# Interface mutations in a nanobody modelled against UPF0246 protein EJ73_01698

The starting design is a 120-residue nanobody directed at UPF0246 protein EJ73_01698 from Hoylesella shahii. All structures here are computed, so every effect on binding is a prediction and not a measurement.

Target sequence: MQILLSCAKDMATLPTTYPGVQENAPHFIANAKDIAAEMMNFSAEELAQLLKINDKLANQNWLRYQHFLQEGDTSHAALAFTGMAYKHLKANTFNTKDIEFANKHLWITSFLYGLLRPLDTIKPHRLEGNVRLQNHDDIRLFDYWKPLLTQYFVDAITSDNGMLAYLASEEMKSLFDWNEVAKKVKIFEPQFMVENARGRKTIVVYTKMCRGAMANYIITNKITNLDDLLAFEYEGFKFAEWIDEGKTPLYVLAAP

Starting nanobody: EVQLVESGGGLVQAGGSLRLSCAASGFTISEYLPYWYRQAPGKEREWVAAIYIRGSTDYADSVKGRFTISRDNSKNTVYLQMNSLKPEDTAVYYCNVADTSESEYGSDYWGQGTQVTVSS

Predicted complex (target, then binder):
């Protein structure tokens, strides 16, 4: 069973790796270098507009792109991201068996690297899918990656057992021809809702929390079958029912 | 405007206690996932404690049993009660509320931090 998590906006400020674990070059490192070379041509002011970030973040990311091709300052991908899903993935707590399982079963999206394994060594970066590549006929990064990632990802899932736990945001589907993925693999895409007196609603921060926690649950328990995910519970979220004509497993944090 | 303001830091001897406060304005803290973090010089920020929407709590192993996170929704404030303080607890302590956007860009809300110094 394969797992997909979204990238995060925030990344570790210091290089972070698992002690004694070898570095791996990302599969799409050549593509990442090509994209980074285009990003190096923007000023900090242009990056602020392009990425919709403040001047401090723009200067930080301008420096990151200027130094992208230099040696050093790499992290294992599972330890590089610091967003909400990664707080609850708790990859820093994985033992050796967890790390080995994660590197065979977990994928992380990146707008710079395409798709990453947990032990791929990466540089800190900030990017988004709507950025256009001037040297590629101004196509969006979503459209740049889609033909490169679709069959690559399908082949990885089908070489395992044909099952995918989709724990990424809806946005990340645009990195793939999702209709082709959905035809060829069995997908578990859970929804998480908070119930109160007025009904059930999605609260994005708890959705991201539960996605990270479910990835941890799969990895630390070595789960290989999507049906075993119905037993997942985290901070009061429990499987409630199938919705959308049996297509969507719904987890609910019940009213107090 | 959204703001988080930490207070209650200071100098304390080992074995002592401090209570940190994080006052939120511009949003309702009970609808979010507030965290306490800390950062010692030359180290990454590390997670310390969380309080979830239904009031359950979670702690880093290094502080479990010594620290207690709580909130007062009427004051829109989150607290960190720190007991049995050790020199290794010396850090700047930050209040954090996670980014609520649906996209994979944007930033968490962070307070300015409050210094805690534990002398031996």
């Amino acid at each position: 069973m394969q797992i997909l998590l979204s990238c995060a906006k925030d990344m570790a400020t210091l290089p972070t790796t698992y002690p004694g674990v070898q570095e791996n070059a990302p599969h799409f490192i050549a593509n990442a270098k090509d994209i980074a070379a285009e990003m190096m041509n923007f000023s900090a002011e242009e990056l602020a507009q392009l990425l919709k970030i403040n001047d401090k973040l723009a200067n930080q990311n301008w420096l990151r792109y200027q130094h992208f091709l230099q040696e050093g300052d790499t992290s294992h991908a599972a330890l590089a991201f610091t967003g909400m899903a990664y707080k609850h993935l708790k990859a820093n707590t994985f033992n050796t068996k967890d790390i080995e399982f994660a590197n065979k079963h977990l994928w992380i999206t990146s707008f710079l690297y395409g798709l990453l394994r947990p032990l791929d060594t990466i540089k800190p970066h900030r990017l988004e899918g709507n950025v256009r590549l001037q040297n590629h006929d101004d196509i969006r990064l979503f459209d740049y990656w889609k033909p490169l990632l679709t069959q690559y990802f399908v082949d990885a899932i089908t070489s395992d057992n044909g099952m995918l736990a989709y724990l990424a945001s809806e946005e990340m589907k645009s990195l793939f021809d999702w209709n082709e993925v959905a035809k060829k693999v069995k997908i578990f895409e859970p929804q998480f809702m908070v119930e109160n007196a007025r009904g059930r609603k999605t609260i994005v921060v708890y959705t991201k929390m539960c996605r990270g926690a479910m990835a941890n649950y799969i990895i630390t328990n070595k789960i290989t079958n999507l049906d075993d995910l119905l037993a997942f519970e985290y901070e009061g979220f429990k499987f409630a029912e199938w919705i959308d004509e049996g297509k969507t497993p719904l987890y609910v944090l019940a009213a107090p | 405007e959204v703001q988080l303001v930490e207070s209650g830091g200071g100098l304390v001897q080992a074995g002592g206690s401090l209570r940190l406060s994080c006052a939120a304005s511009g949003f309702t803290i009970s609808e979010y996932l507030p965290y306490w973090y800390r950062q010692a010089p030359g180290k990454e920020r590390e997670w310390v404690a969380a309080i979830y929407i239904r009031g359950s709590t979670d702690y880093a192993d290094s502080v479990k049993g010594r620290f207690t996170i709580s909130r007062d929704n009427s004051k829109n404030t989150v607290y960190l009660q720190m007991n049995s303080l050790k020199p290794e607890d010396t850090a700047v302590y930050y209040c954090n509320v996670a980014d609520t956007s649906e996209s994979e860009y944007g930033s968490d809300y962070w307070g300015q931090g409050t210094q805690v110094t534990v002398s031996s």

Numbering is sequential along each chain, with no antibody scheme. In CDR1, L33 rests against target M84 and V205, and Y35 hydrogen-bonds to target H88. In CDR2, Y52 lies against target H88, Y206, M209 and E235. In CDR3, D99 pairs with target K9. Binder D58 and E104 sit near like charges, target E235 and E171 respectively.

1. R54T/E104Y probably leaves the nanobody binding less tightly. In the parent sequence, CDR2 residue R54 hydrogen-bonds to the backbone of target E195 and A254, a reach that threonine lacks. Tyrosine removes the like charge near target E171, but the design has no reliable placement, so neither mutation can be judged separately. Both are dropped.

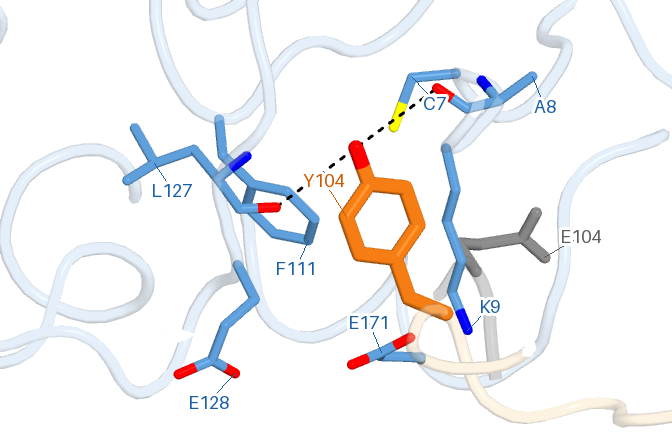
E104Y near target K9, F111, E128 and E171, with the old side chain gray, the new one orange and target residues blue. Throughout, dashed lines are the polar contacts of just the one model drawn; the text counts only contacts that most of the models share.

2. Once A98V/D99Y is in CDR3, predicted affinity is far lower. A98 only grazes target M84 and V205, whereas D99 forms a salt bridge with target K9 that tyrosine cannot reproduce. Lost charge or added bulk may be responsible, but no dependable pose emerges, and the parent sequence stands.

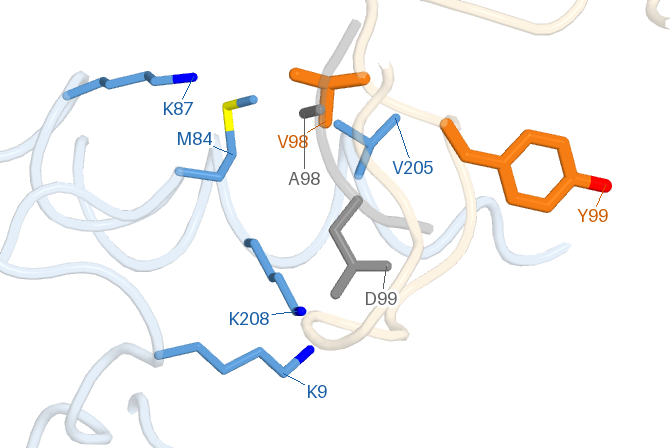
A98V/D99Y laid onto the earlier pose, with target K9, M84, V205 and K208.

3. Predicted binding after Y35Q/S103Y is tentatively improved. Q35 gives up the tyrosine's hydrogen bond to target H88 and only brushes M84 and K87. Y103 loses the serine's backbone hydrogen bond to target K9 and skims V204. These losses do not explain a gain, which may instead come from a shift in pose that brings binder Y32 against target I203 and binder D99 against V204 and V205. This design becomes the parent sequence.

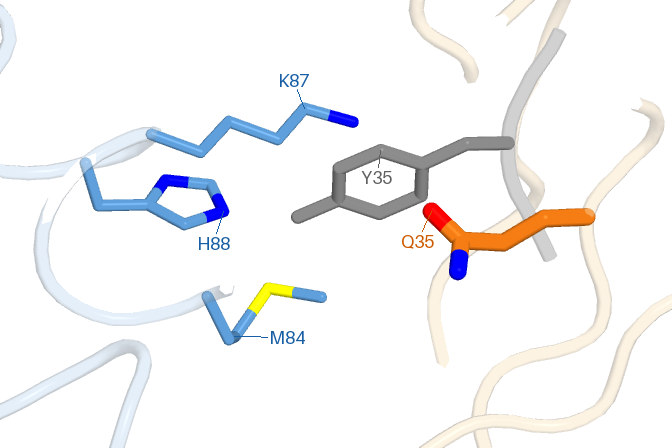
Y35Q beside target M84, K87 and H88.

4. With D58E/E104Y in place, modelled binding is stronger than for the parent sequence, and the pose moves again. D58 scarcely reaches target K87, but glutamate, one carbon longer, forms a salt bridge with it. E104 merely grazes target V204, whereas Y104 nestles among C7, A8, K9, F111 and E128, a setting that plausibly suits a broad ring. Either mutation could contribute, and both are carried forward. The earlier setback with E104Y may therefore reflect R54T or the different parent sequence.

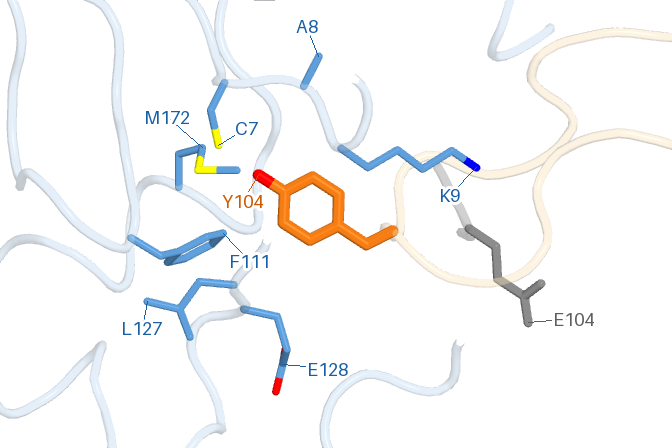
E104Y among target C7, A8, K9, F111 and E128, with the old binder laid onto the new pose.

5. Computed binding strength for L33F/Y104D seems far lower than for the parent sequence. F33 retains the leucine's contacts with target M84 and V205 and adds Y206. D104, however, only brushes target A8, K9 and K208, suggesting that a short carboxylate cannot replace the ring's packing. Binder D99 also loses packing against target V205 and K208. The pair is discarded.

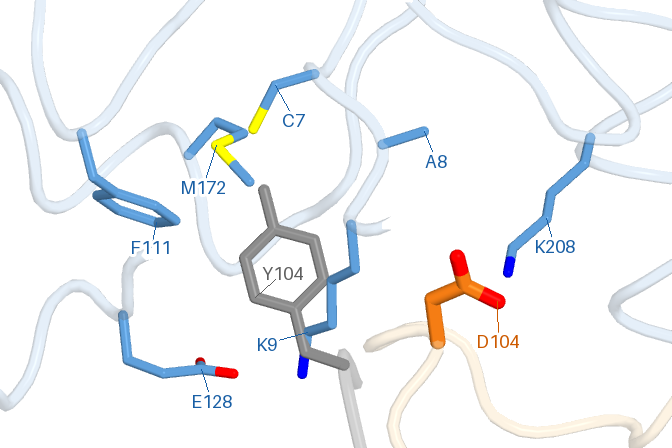
Y104D beside target A8, K9, F111, E128 and K208.

6. L33I/S101G probably leaves the nanobody binding far less tightly. Isoleucine branches closer to the backbone than leucine and may fit target M84 and V205 differently. S101 has only marginal contact with target V204 and K208, though glycine could loosen CDR3. Without a trustworthy pose these remain conjectures, and neither mutation is kept.

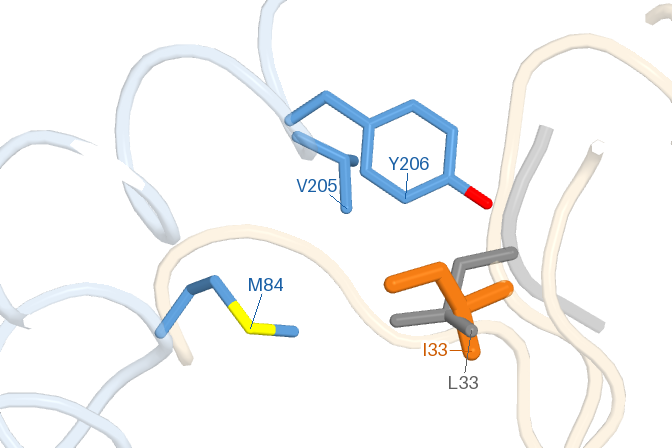
L33I beside target M84, V205 and Y206.

7. Once L33P/Y103S is in the sequence, affinity is expected to be far lower. P33 touches target V205 and Y206 but loses M84, and proline may also constrain the CDR1 backbone. Position 103 just grazes target E171 with either side chain, so suspicion falls mainly on the proline. The parent sequence is retained.

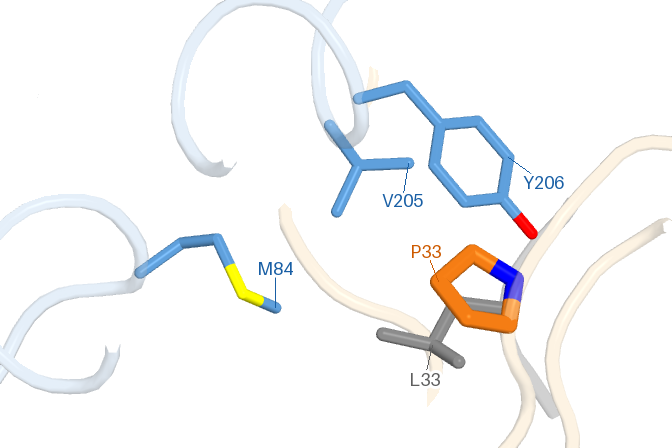
L33P beside target M84, V205 and Y206.

8. Predicted binding after Y52S/A98L is, tentatively, much reduced. Y52 lies against target H88 and M209, a surface that serine is probably too small to cover. Leucine adds bulk where A98 lightly meets target V205. The design cannot be positioned with confidence and is set aside.

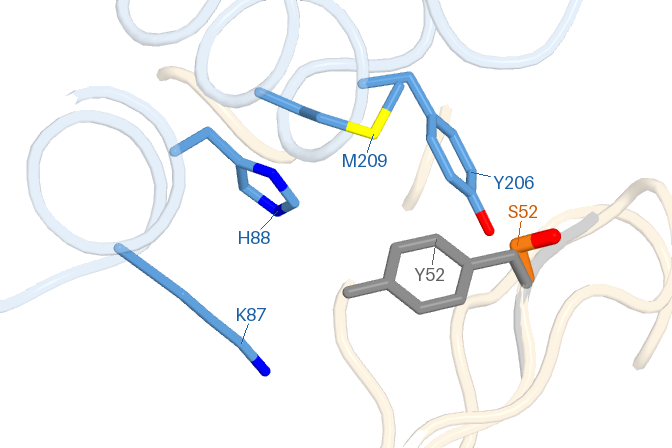
Y52S laid onto the earlier pose, with target K87, H88, Y206 and M209.

9. With Y52V/S56T in place, modelled binding is far weaker than for the parent sequence, again without a credible pose. Threonine retains a hydroxyl where CDR2 residue S56 hydrogen-bonds to target E235. Valine is the larger change and, like serine, lacks the ring that may be needed against target H88 and M209. Neither is adopted.

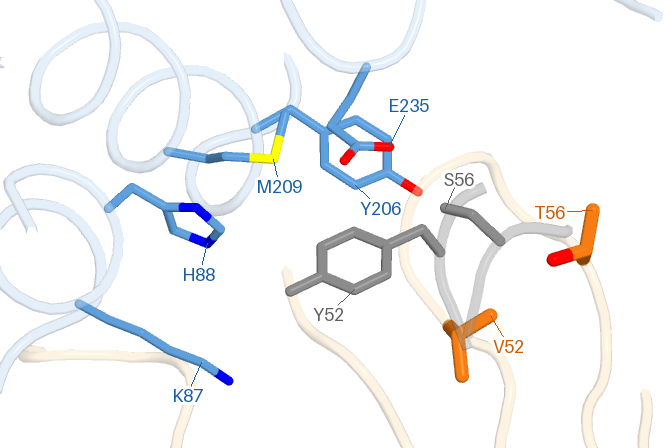
Y52V/S56T near target H88, M209 and E235.

10. Computed binding strength for R54G/Y104D seems lower than for the parent sequence. R54 hydrogen-bonds to the backbone of target E195, L253 and A254, while glycine keeps only a faint contact with L253. D104 makes no persistent contact in place of the tyrosine's packing. Both losses plausibly matter, and the design is dropped.

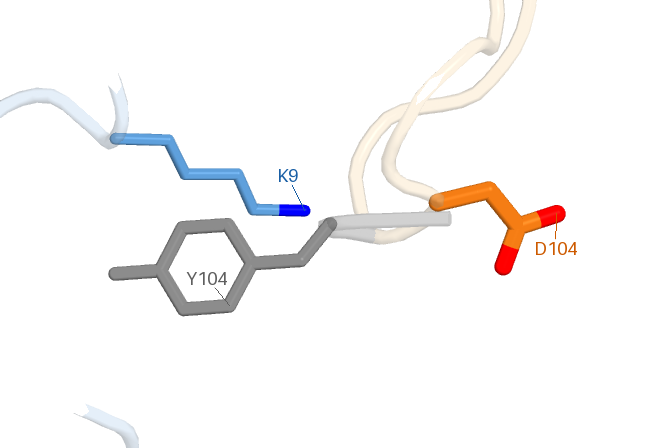
Y104D near target K9, with the old binder laid onto the new pose.

11. L33I/S56N probably leaves the nanobody binding less tightly. I33 still meets target M84 and V205 and adds Y206, while N56 preserves the hydrogen bond to target E235. Elsewhere, binder I53 leaves target V194 and framework W47 meets target K87. These contacts offer no clear explanation, and the parent sequence stays.

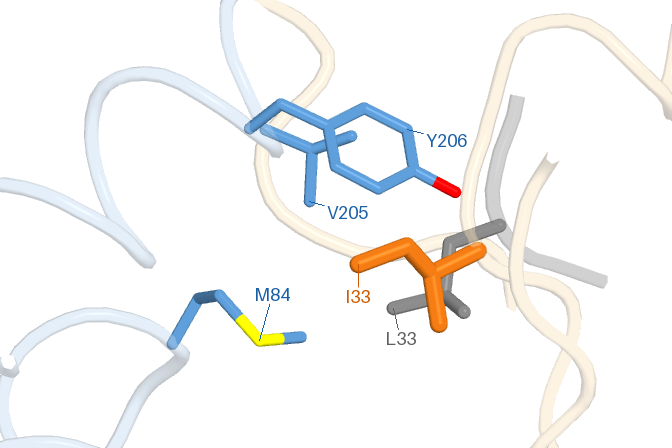
L33I against target M84, V205 and Y206.

12. Once E31Q/L33I is in CDR1, predicted affinity is far lower. E31 forms a salt bridge with target K201, and glutamine keeps its shape but not its charge. That loss may compound an altered fit of isoleucine against target M84 and V205, although no reliable pose is available to check. Both are discarded.

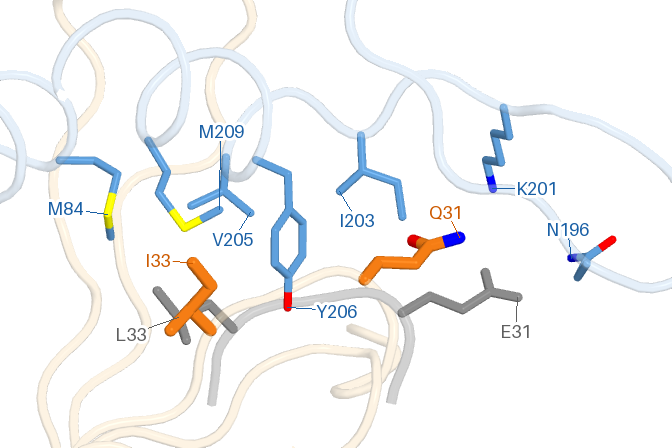
E31Q/L33I near target M84, K201, V205 and Y206.

13. Predicted binding after S56T/Y103S is tentatively improved. T56 only brushes target E235, giving up the serine's hydrogen bond, and S103 loses the tyrosine's slight contact with target E171. Binder R54 now leans against target E235 and releases the A254 backbone. The gain is not evident from these contacts, but it suggests that Y52V and L33P drove the earlier losses involving these mutations. This design becomes the parent sequence.

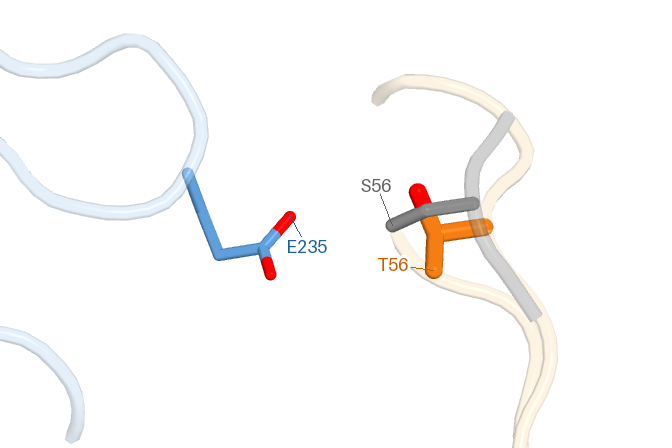
S56T beside target E235.

14. With E31T/L33I in place, modelled binding is far weaker than for the parent sequence. T31 loses the salt bridge to target K201 and only skims I203 and Y206, again suggesting that the charge matters. I33 meets target M84, V205 and Y206, while binder I53 loses target V194 and binder R54 leaves target E235. Neither mutation is kept.

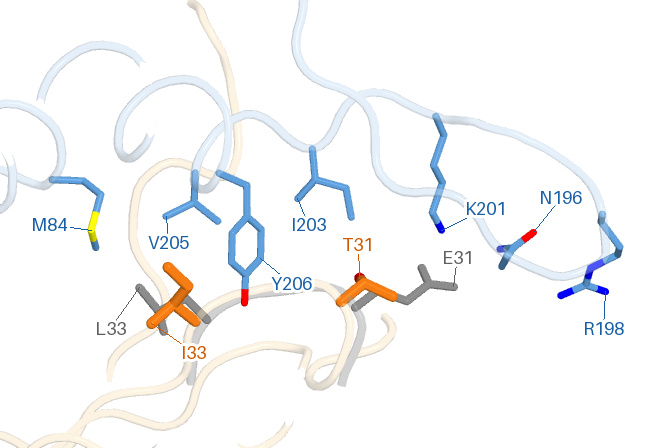
E31T/L33I near target M84, K201, I203, V205 and Y206.

The best design overall is design 13, which carries Y35Q/S56T/D58E/E104Y, with position 103 returned to serine. It is predicted to bind far better than the starting design, and its modelled interface is moderately confident.

Final nanobody: EVQLVESGGGLVQAGGSLRLSCAASGFTISEYLPQWYRQAPGKEREWVAAIYIRGTTEYADSVKGRFTISRDNSKNTVYLQMNSLKPEDTAVYYCNVADTSESYYGSDYWGQGTQVTVSS

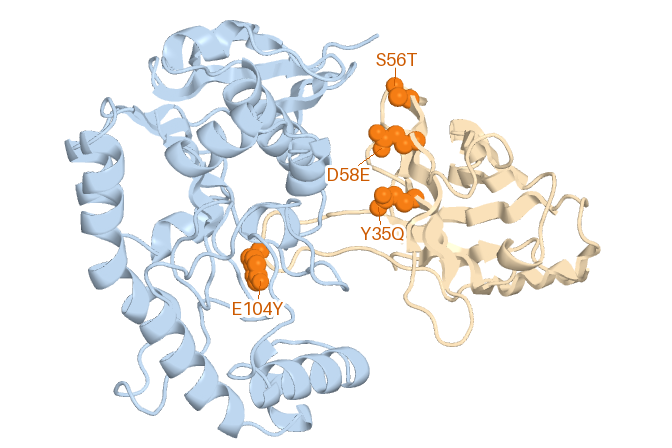
The final complex, with the target pale blue, the binder pale orange and side chains that differ from the start as orange spheres.

The predictions favor acidic binder residues facing the target's basic ones: E31 at K201, E58 at K87, D99 at K208 and E102 at R211. They favor tyrosine at binder position 52, against target H88 and M209, and at 104, among target C7, A8, K9, F111, E128 and M172. Leucine at binder position 33 appears to suit target M84 and V205, and arginine at 54 reaches target E235, G236 and L253. Binder positions 35, 56 and 103 seem to need little direct contact.

Because mutations come in pairs, individual preferences remain inferences. Still, the predictions argue against neutralizing binder E31, shrinking Y52 or R54, placing aspartate at 104, adding bulk at 98 and 99, or replacing L33, even with isoleucine.